# A helical minibinder against a DUF1320 protein

A tryptophan sits on a helix of our target, with a phenylalanine for a neighbour and charged side chains around the pair. The target is a DUF1320 domain-containing protein from Idiomarina, and its partner here was a 67-residue minibinder with two helices joined by a loop. Nothing was measured: every structure and binding effect you will meet was a computational prediction.

The target sequence: MPYAAIGHLEIRFGVDELEQLAPTADEGESLDSDKLEAALTEATAEMDTFIAVAYSLPLASTPAFLVTVCCDIARFRLWDDSASDEVRKRYEDAISWLRRLAKGEVNLGLPTQEGGSRPQVAVKRTAADRVFTRESLKGF

The starting binder: NSRENETGEERERRMRAIRLMIRMLRNAVEFAEAYLRKNPDLSEGAREETIQYIRDRLRDIEALEAQ

Co-folded model of the target and the binder:
Amino acid sequence: MPYAAIGHLEIRFGVDELEQLAPTADEGESLDSDKLEAALTEATAEMDTFIAVAYSLPLASTPAFLVTVCCDIARFRLWDDSASDEVRKRYEDAISWLRRLAKGEVNLGLPTQEGGSRPQVAVKRTAADRVFTRESLKGF
Amino acid sequence: NSRENETGEERERRMRAIRLMIRMLRNAVEFAEAYLRKNPDLSEGAREETIQYIRDRLRDIEALEAQ
Repeated sequence: MPYAAIGHLEIRFGVDELEQLAPTADEGESLDSDKLEAALTEATAEMDTFIAVAYSLPLASTPAFLVTVCCDIARFRLWDDSASDEVRKRYEDAISWLRRLAKGEVNLGLPTQEGGSRPQVAVKRTAADRVFTRESLKGF
Repeated sequence: NSRENETGEERERRMRAIRLMIRMLRNAVEFAEAYLRKNPDLSEGAREETIQYIRDRLRDIEALEAQ
């Protein structure tokens, strides 16, 4: 699932910009939702290459800042060759931040494999120990 | 011993990353504020969603500045 939805793009950039980027001939609605969803999916895939260095995917929840990053990347992909300096600068800032995240210079405020939420392996090992104790008693 | 292992260089890199986050969020807020000004005829629902988005991003900025 992408880190952002079409509704996030609409709120951030407005429907007029999105109609320019993703026009549709469909009567009754103004946006090519498949094109917008593809851009969000591609942006998410690019983000995951950085996030996976520091975090287990999928994330337990999506921090609000990842929505910002995803929208800026998707917007840049949608503008493509027509991206203004403003669109490009926001994309470059988003990528620069993702590099810092991958290096461990900042965190998402979510559990990391070493953070307050220890890998589920440790919790599962404890649960398995309890199960083995019960099975031992039942075994004879 | 203390579990605080952050060196001065690590702290500086973290603060630079946080300042980058703040810049990105401020750019988003400024865009959204300009959008509201340029579109006074937005539906009440769309206007309210944009206002709430701005509030949430300002809350994020405040939390980051408290670092």

The binder's first helix ran across the target's Trp97 and Phe65, then on toward a stretch around the target's Ile11 and Arg12, where the second helix also made contact. Each trial made one or two swaps in the best design so far, which I will call the parent.

## Around Trp97 and Phe65

The first trial swapped the binder's Met21 to Leu, and predicted affinity fell sharply. Met21, on the first helix, had rested against the target's Phe65 and Trp97, whereas the variant could not be placed on the target with confidence. Leucine is also hydrophobic, but it is shorter and branched, so the space between those rings may have needed methionine's slender, flexible chain.

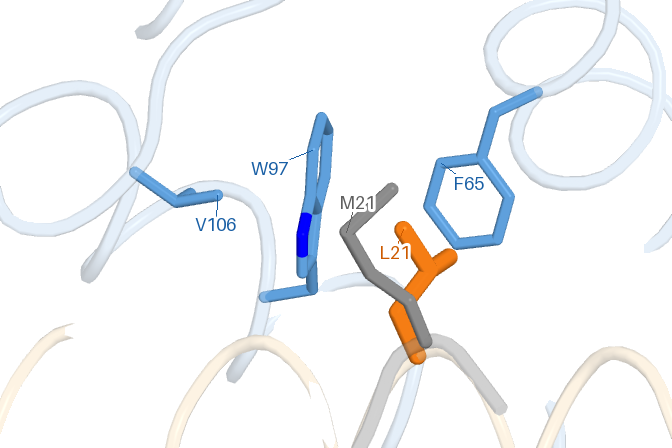
Met21 to Leu, laid onto the parent's pose, with the old side chain in gray, the new in orange, and the target's Phe65, Trp97 and Val106 in blue. Only one of the repeated predictions is pictured each time, with dashes for its possible hydrogen bonds; the text follows the consensus of the predictions, so the two can differ.

Trial 2 combined Met21 to Ile with Leu25 to Tyr, and predicted affinity again fell a long way. Leu25, one turn along the helix, had shared the target's Phe65 with Met21. No reliable pose emerged, leaving no new contacts to read. Isoleucine may have posed the same shape problem as leucine, although the bulky tyrosine could also have been responsible.

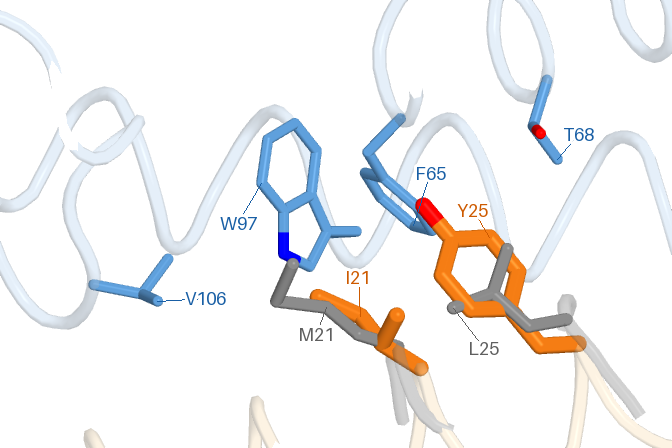
Met21 to Ile and Leu25 to Tyr, laid onto the parent's pose beside the target's Phe65, Thr68, Trp97 and Val106.

Swapping Arg23 to His in trial 3 left predicted affinity about where it was. This first-helix arginine had formed a salt bridge with the target's Asp93; the shorter, mostly neutral histidine only grazed it, and the binder shifted. Perhaps the bridge was worth little, as often happens when water competes for the charges. The starting design remained the parent.

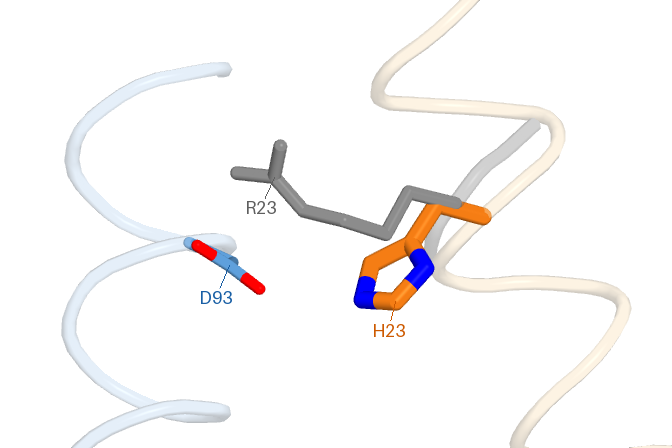
Arg23 to His, shown with the target's Asp93.

## The Ile11 edge and the binder's loop

Trial 4 changed Glu49 to Tyr and Tyr53 to Phe, both on the second helix. Predicted affinity fell steeply. Both positions still lay against the target's Ile11, but position 53 lost its contact with the target's Arg12, and in the altered pose the binder's Phe31 reached the target's Gly14. Removing an acid or a hydroxyl near an arginine could be costly, but this trial could not separate the two effects.

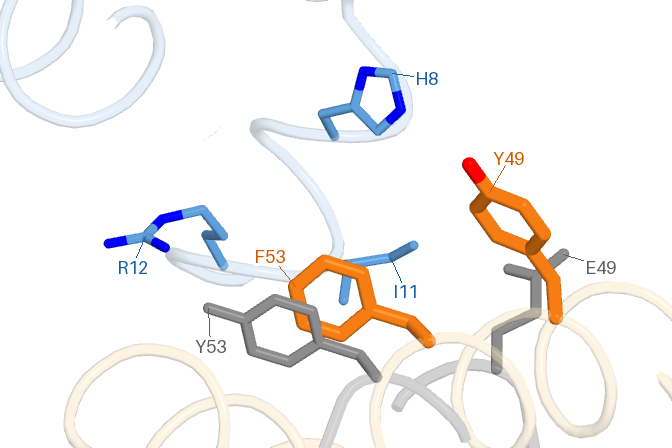
Glu49 to Tyr and Tyr53 to Phe, with the target's His8, Ile11 and Arg12.

With Tyr35 to His and Asn39 to Asp, in trial 5, predicted affinity rose. Tyr35, late in the first helix, had leaned on the target's Gly14. Histidine kept that contact, added the target's Ile11, and hydrogen-bonded to the backbone of the target's Glu10. As the binder moved, its Phe31 eased away from the target's Arg12. A compact polar ring plausibly suited this exposed backbone. Position 39, in the loop, had no lasting contact before or after, but its new charge may have mattered, so the credit belongs to the pair. Both swaps went forward into the new parent.

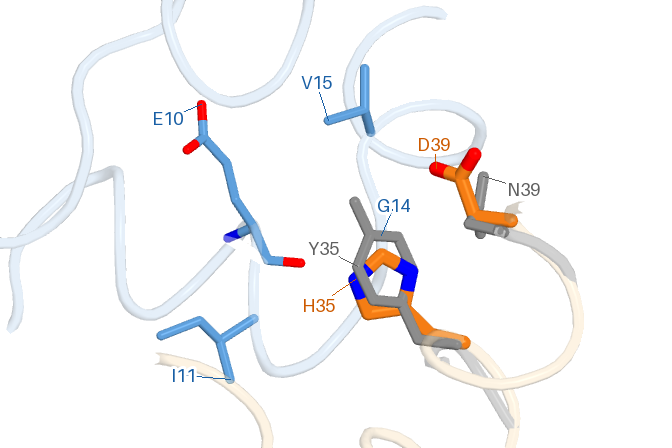
Tyr35 to His and Asn39 to Asp, with the old binder laid onto the new pose near the target's Glu10, Ile11, Gly14 and Val15.

Trial 6 paired Leu25 to Gly with Asp41 to Phe, and the fall in predicted affinity was large. Leu25 had sat against the target's Phe65, while Asp41, in the loop, had only brushed the target's Leu137. The variant had no trustworthy placement. Glycine removes a hydrophobic side chain and tends to loosen a helix, which makes it the likelier culprit, though the loop swap was not ruled out.

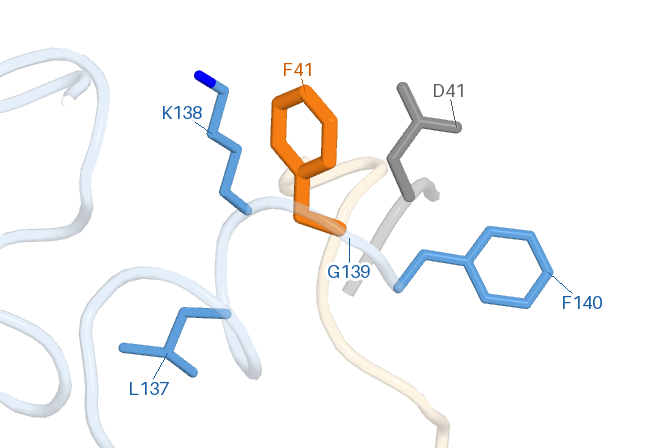
Asp41 to Phe, laid onto the parent's pose, with the target's Leu137, Lys138, Gly139 and Phe140.

Next came Glu49 to Phe on its own, in trial 7, and predicted affinity fell. In this parent the glutamate lay against the target's Phe132. The new ring found no consistent partner, although the binder's Met24 picked up the target's Val69. Both variants with an aromatic residue at position 49 had now lost ground, suggesting that a flexible, charged side chain suited it better.

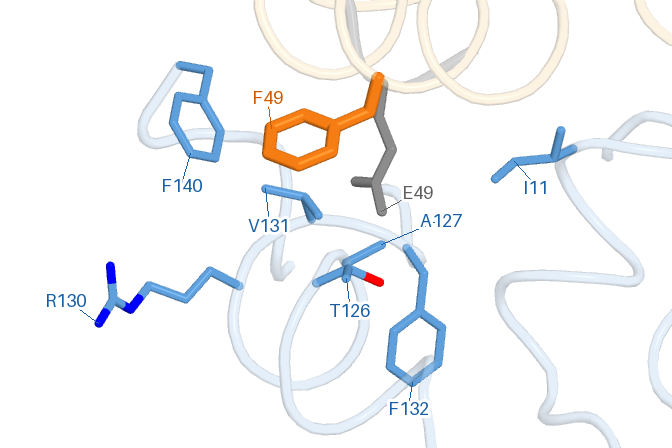
Glu49 to Phe, with target residues including Ile11, Arg130, Phe132 and Phe140.

Trial 8, Ser43 to Met, made no real difference to predicted affinity. The loop serine had been in faint contact with the target's Ser136, and methionine made no regular contact in the shifted pose. There was apparently little to lose here, and the parent was kept.

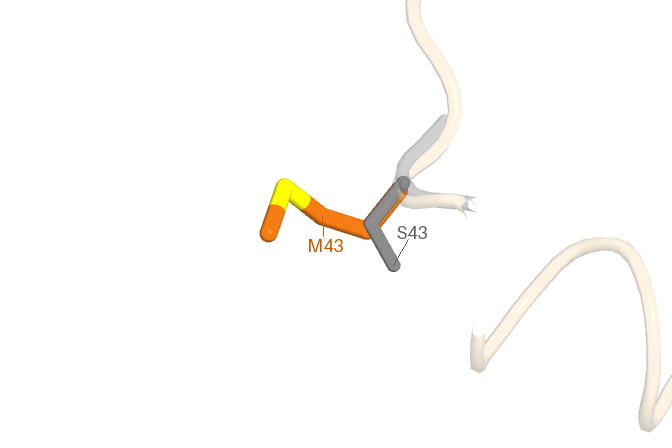
Ser43 to Met, with the old binder laid onto the new pose and no target residue near enough to draw.

## Along the face of the first helix

In trial 9 the swaps were Arg13 to Asn and Leu20 to Pro, and predicted affinity fell heavily. Arg13 had lain along the target's Glu105, and Leu20 had nestled among the target's Asp93, Ser96 and Trp97. The variant's position on the target was uncertain. Proline cannot donate the backbone hydrogen bond that a helix needs, so it probably disturbed the helix as well as removing leucine's contacts. Losing the arginine may have added to the damage.

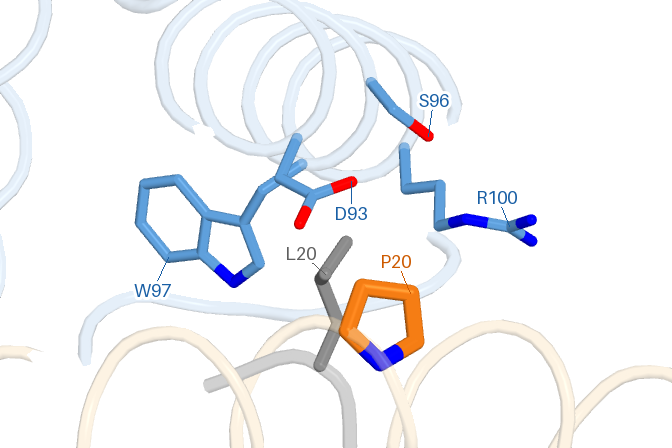
Leu20 to Pro, with the target's Asp93, Ser96, Trp97 and Arg100.

Leu25 to His and Ser43 to Asp, together in trial 10, brought a steep fall in predicted affinity. Histidine still met the target's Phe65, as leucine had, but the binder moved, and the loop aspartate found no steady partner. Position 43 had tolerated methionine, though that says little about an acid. My reading is that Phe65 preferred an aliphatic neighbour. That fits the tyrosine, glycine and histidine variants at position 25, but each carried a second swap.

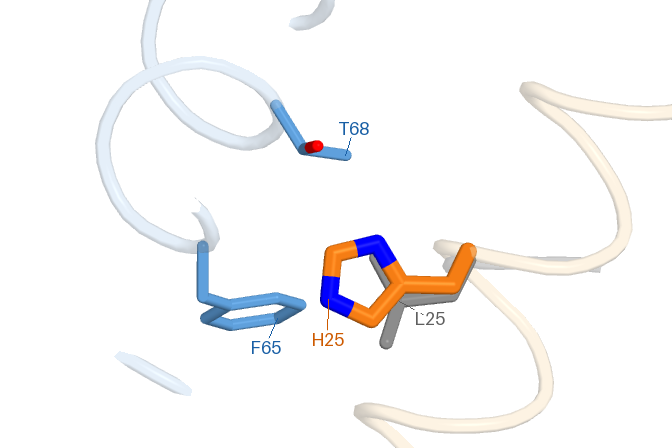
Leu25 to His, with the target's Phe65 and Thr68.

Trial 11 swapped Phe31 to Asp, and predicted affinity rose. In the parent, the phenylalanine had only skimmed the target's Arg12, Phe13 and Arg75. Aspartate settled against Arg12 and formed salt bridges with both it and the target's Arg90. The pose adjusted, bringing the binder's Met24 against the target's Val69. Because this swap came alone, we can give it the credit: a negative charge between arginines probably did more than a loosely held ring. This variant became the parent.

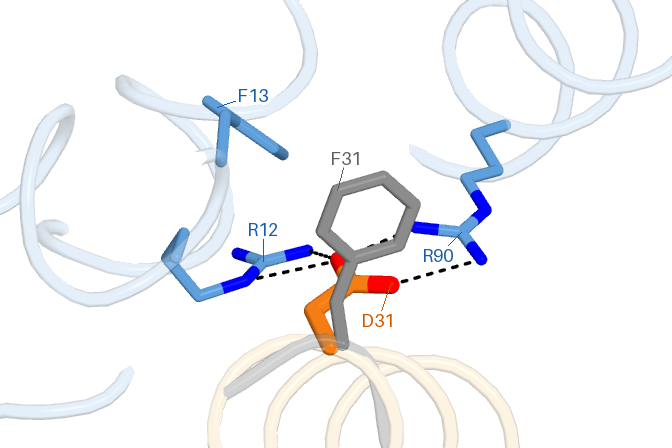
Phe31 to Asp, with the old binder laid onto the new pose beside the target's Arg12, Phe13 and Arg90.

## The second helix and the rim

After Asp60 to Glu, in trial 12, predicted affinity held about level. This second-helix aspartate had just reached the target's Ala64, and in a shifted pose glutamate brushed the target's Phe65 as well. The charge was the same and the contacts stayed marginal, which may be why the extra length counted for so little.

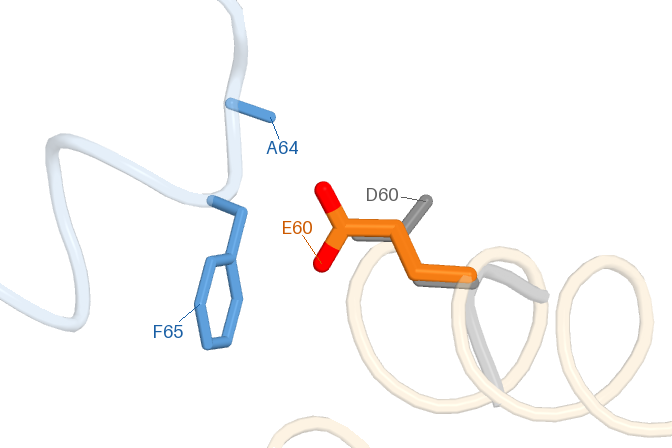
Asp60 to Glu, with the old binder laid onto the new pose near the target's Ala64 and Phe65.

Trial 13 changed Ala63 to Gln, one turn further on, with essentially no change in predicted affinity. Alanine had made no regular contact. The binder moved and glutamine came within reach of the target's Pro111 and Thr112, apparently too lightly to matter. Neither this swap nor the previous one was kept.

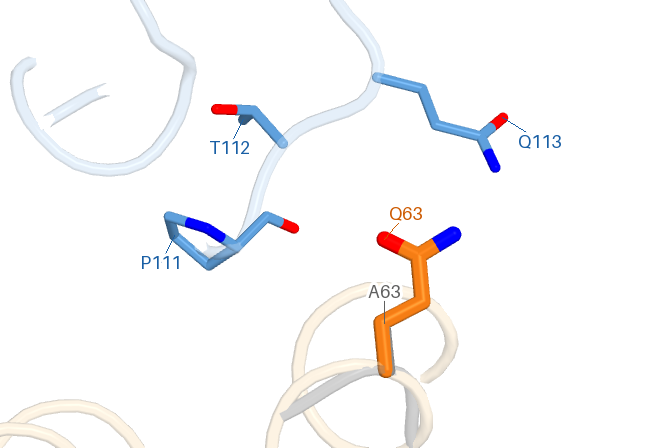
Ala63 to Gln, with the old binder laid onto the new pose near the target's Pro111, Thr112 and Gln113.

Arg16 to Gln and Arg59 to Met came together in trial 14, and predicted affinity stayed much the same. On the first helix, Arg16 had sat close to the target's Arg100, a like charge, which glutamine merely grazed. On the second, methionine gave up Arg59's faint contact with the target's Thr126 and Ala127. The pose also shifted. You might have expected relief from repulsion to help, but any benefit was presumably small or offset by the other swap. The parent stood.

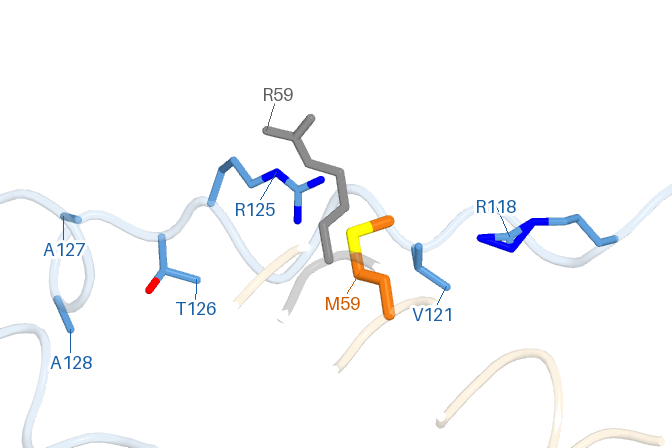
Arg59 to Met, with target residues including Arg125, Thr126 and Ala127.

Trial 15 swapped His35 to Leu, and predicted affinity was roughly unchanged. Histidine had been hydrogen-bonding to the target's backbone at Glu10 and Ile11 and resting on its Gly14; leucine simply lay against Ile11. As the binder resettled, its Met21, Asp60 and Ala63 gained contacts with the target's Leu110, Thr112 and Pro111, respectively. Those may have compensated, or the hydrogen bonds may have mattered less than trial 5 suggested. Histidine stayed in the parent, but it did not appear essential.

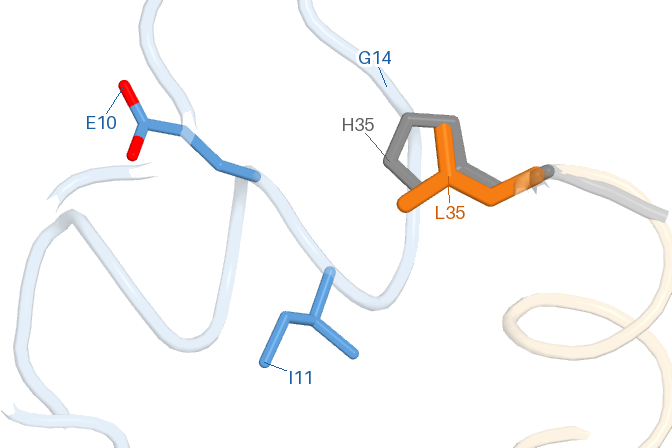
His35 to Leu, with the old binder laid onto the new pose beside the target's Glu10, Ile11 and Gly14.

When trial 16 changed Asp60 to Pro, predicted affinity fell sharply. Locally, only a glancing contact with the target's Ala64 disappeared. Further away, the binder's Tyr53 left the target's Ile11 and Arg12, and its His35 lost the hydrogen bond to Ile11. The rearranged pose put the binder's Leu25 against the target's Thr68, and its Ala28 and Ala32 against the target's Phe140, without making up the loss. Since glutamate had been tolerated here, proline probably acted by distorting the second helix.

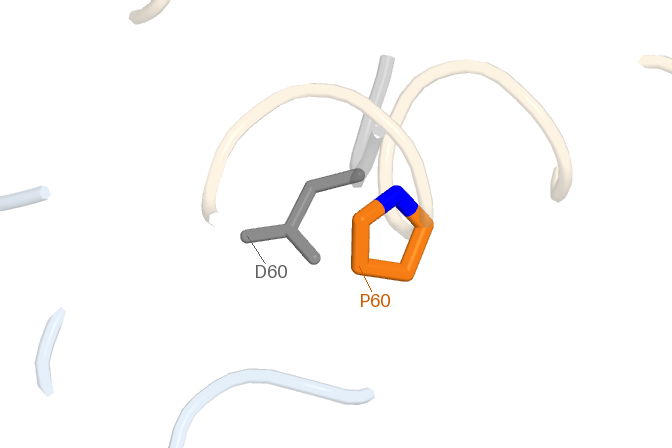
Asp60 to Pro, with the old binder laid onto the new pose and no target residue close enough to show.

## The whole interface

The best design was the variant from trial 11, carrying Phe31 to Asp, Tyr35 to His and Asn39 to Asp. Its predicted affinity was far above that of the start, and its interface was modelled with confidence.

Its sequence: NSRENETGEERERRMRAIRLMIRMLRNAVEDAEAHLRKDPDLSEGAREETIQYIRDRLRDIEALEAQ

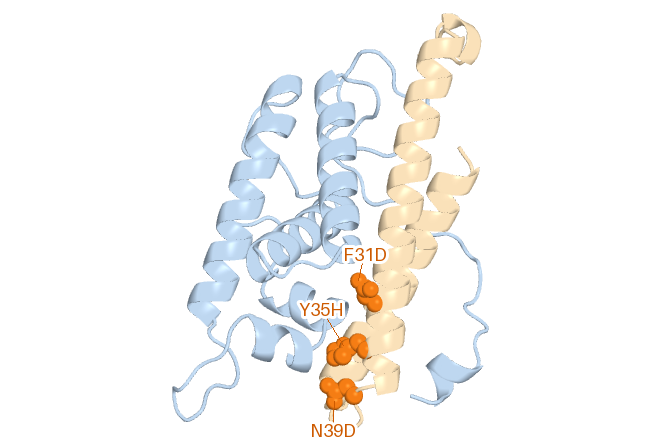
The final complex, with the target in pale blue, the binder in pale orange, and the side chains that differ from the start as orange spheres.

So what did this target want from a binder? The predictions favored a hydrophobic stripe on the first helix, with Ala17, Leu20, Met21, Met24 and Leu25 covering the region around the target's Phe65 and Trp97. The clearest shape preference was for methionine at position 21, where even leucine was costly. The case for leucine at positions 20 and 25 rested on paired swaps, and positions 17 and 24 were never varied.

Beyond that stripe, the predictions favored an acid at binder position 31, facing the target's Arg12 and Arg90. At the target's Ile11 edge, histidine and leucine served about equally at binder position 35, and designs fared better with their Glu49 and Tyr53 left in place. Binder positions 16, 23, 43, 59, 60 and 63 each accepted a swap with little predicted effect. The things to avoid were branched side chains at 21, probably aromatic rings at 49 and glycine or a ring at 25, and proline within either helix, even at a position that scarcely met the target.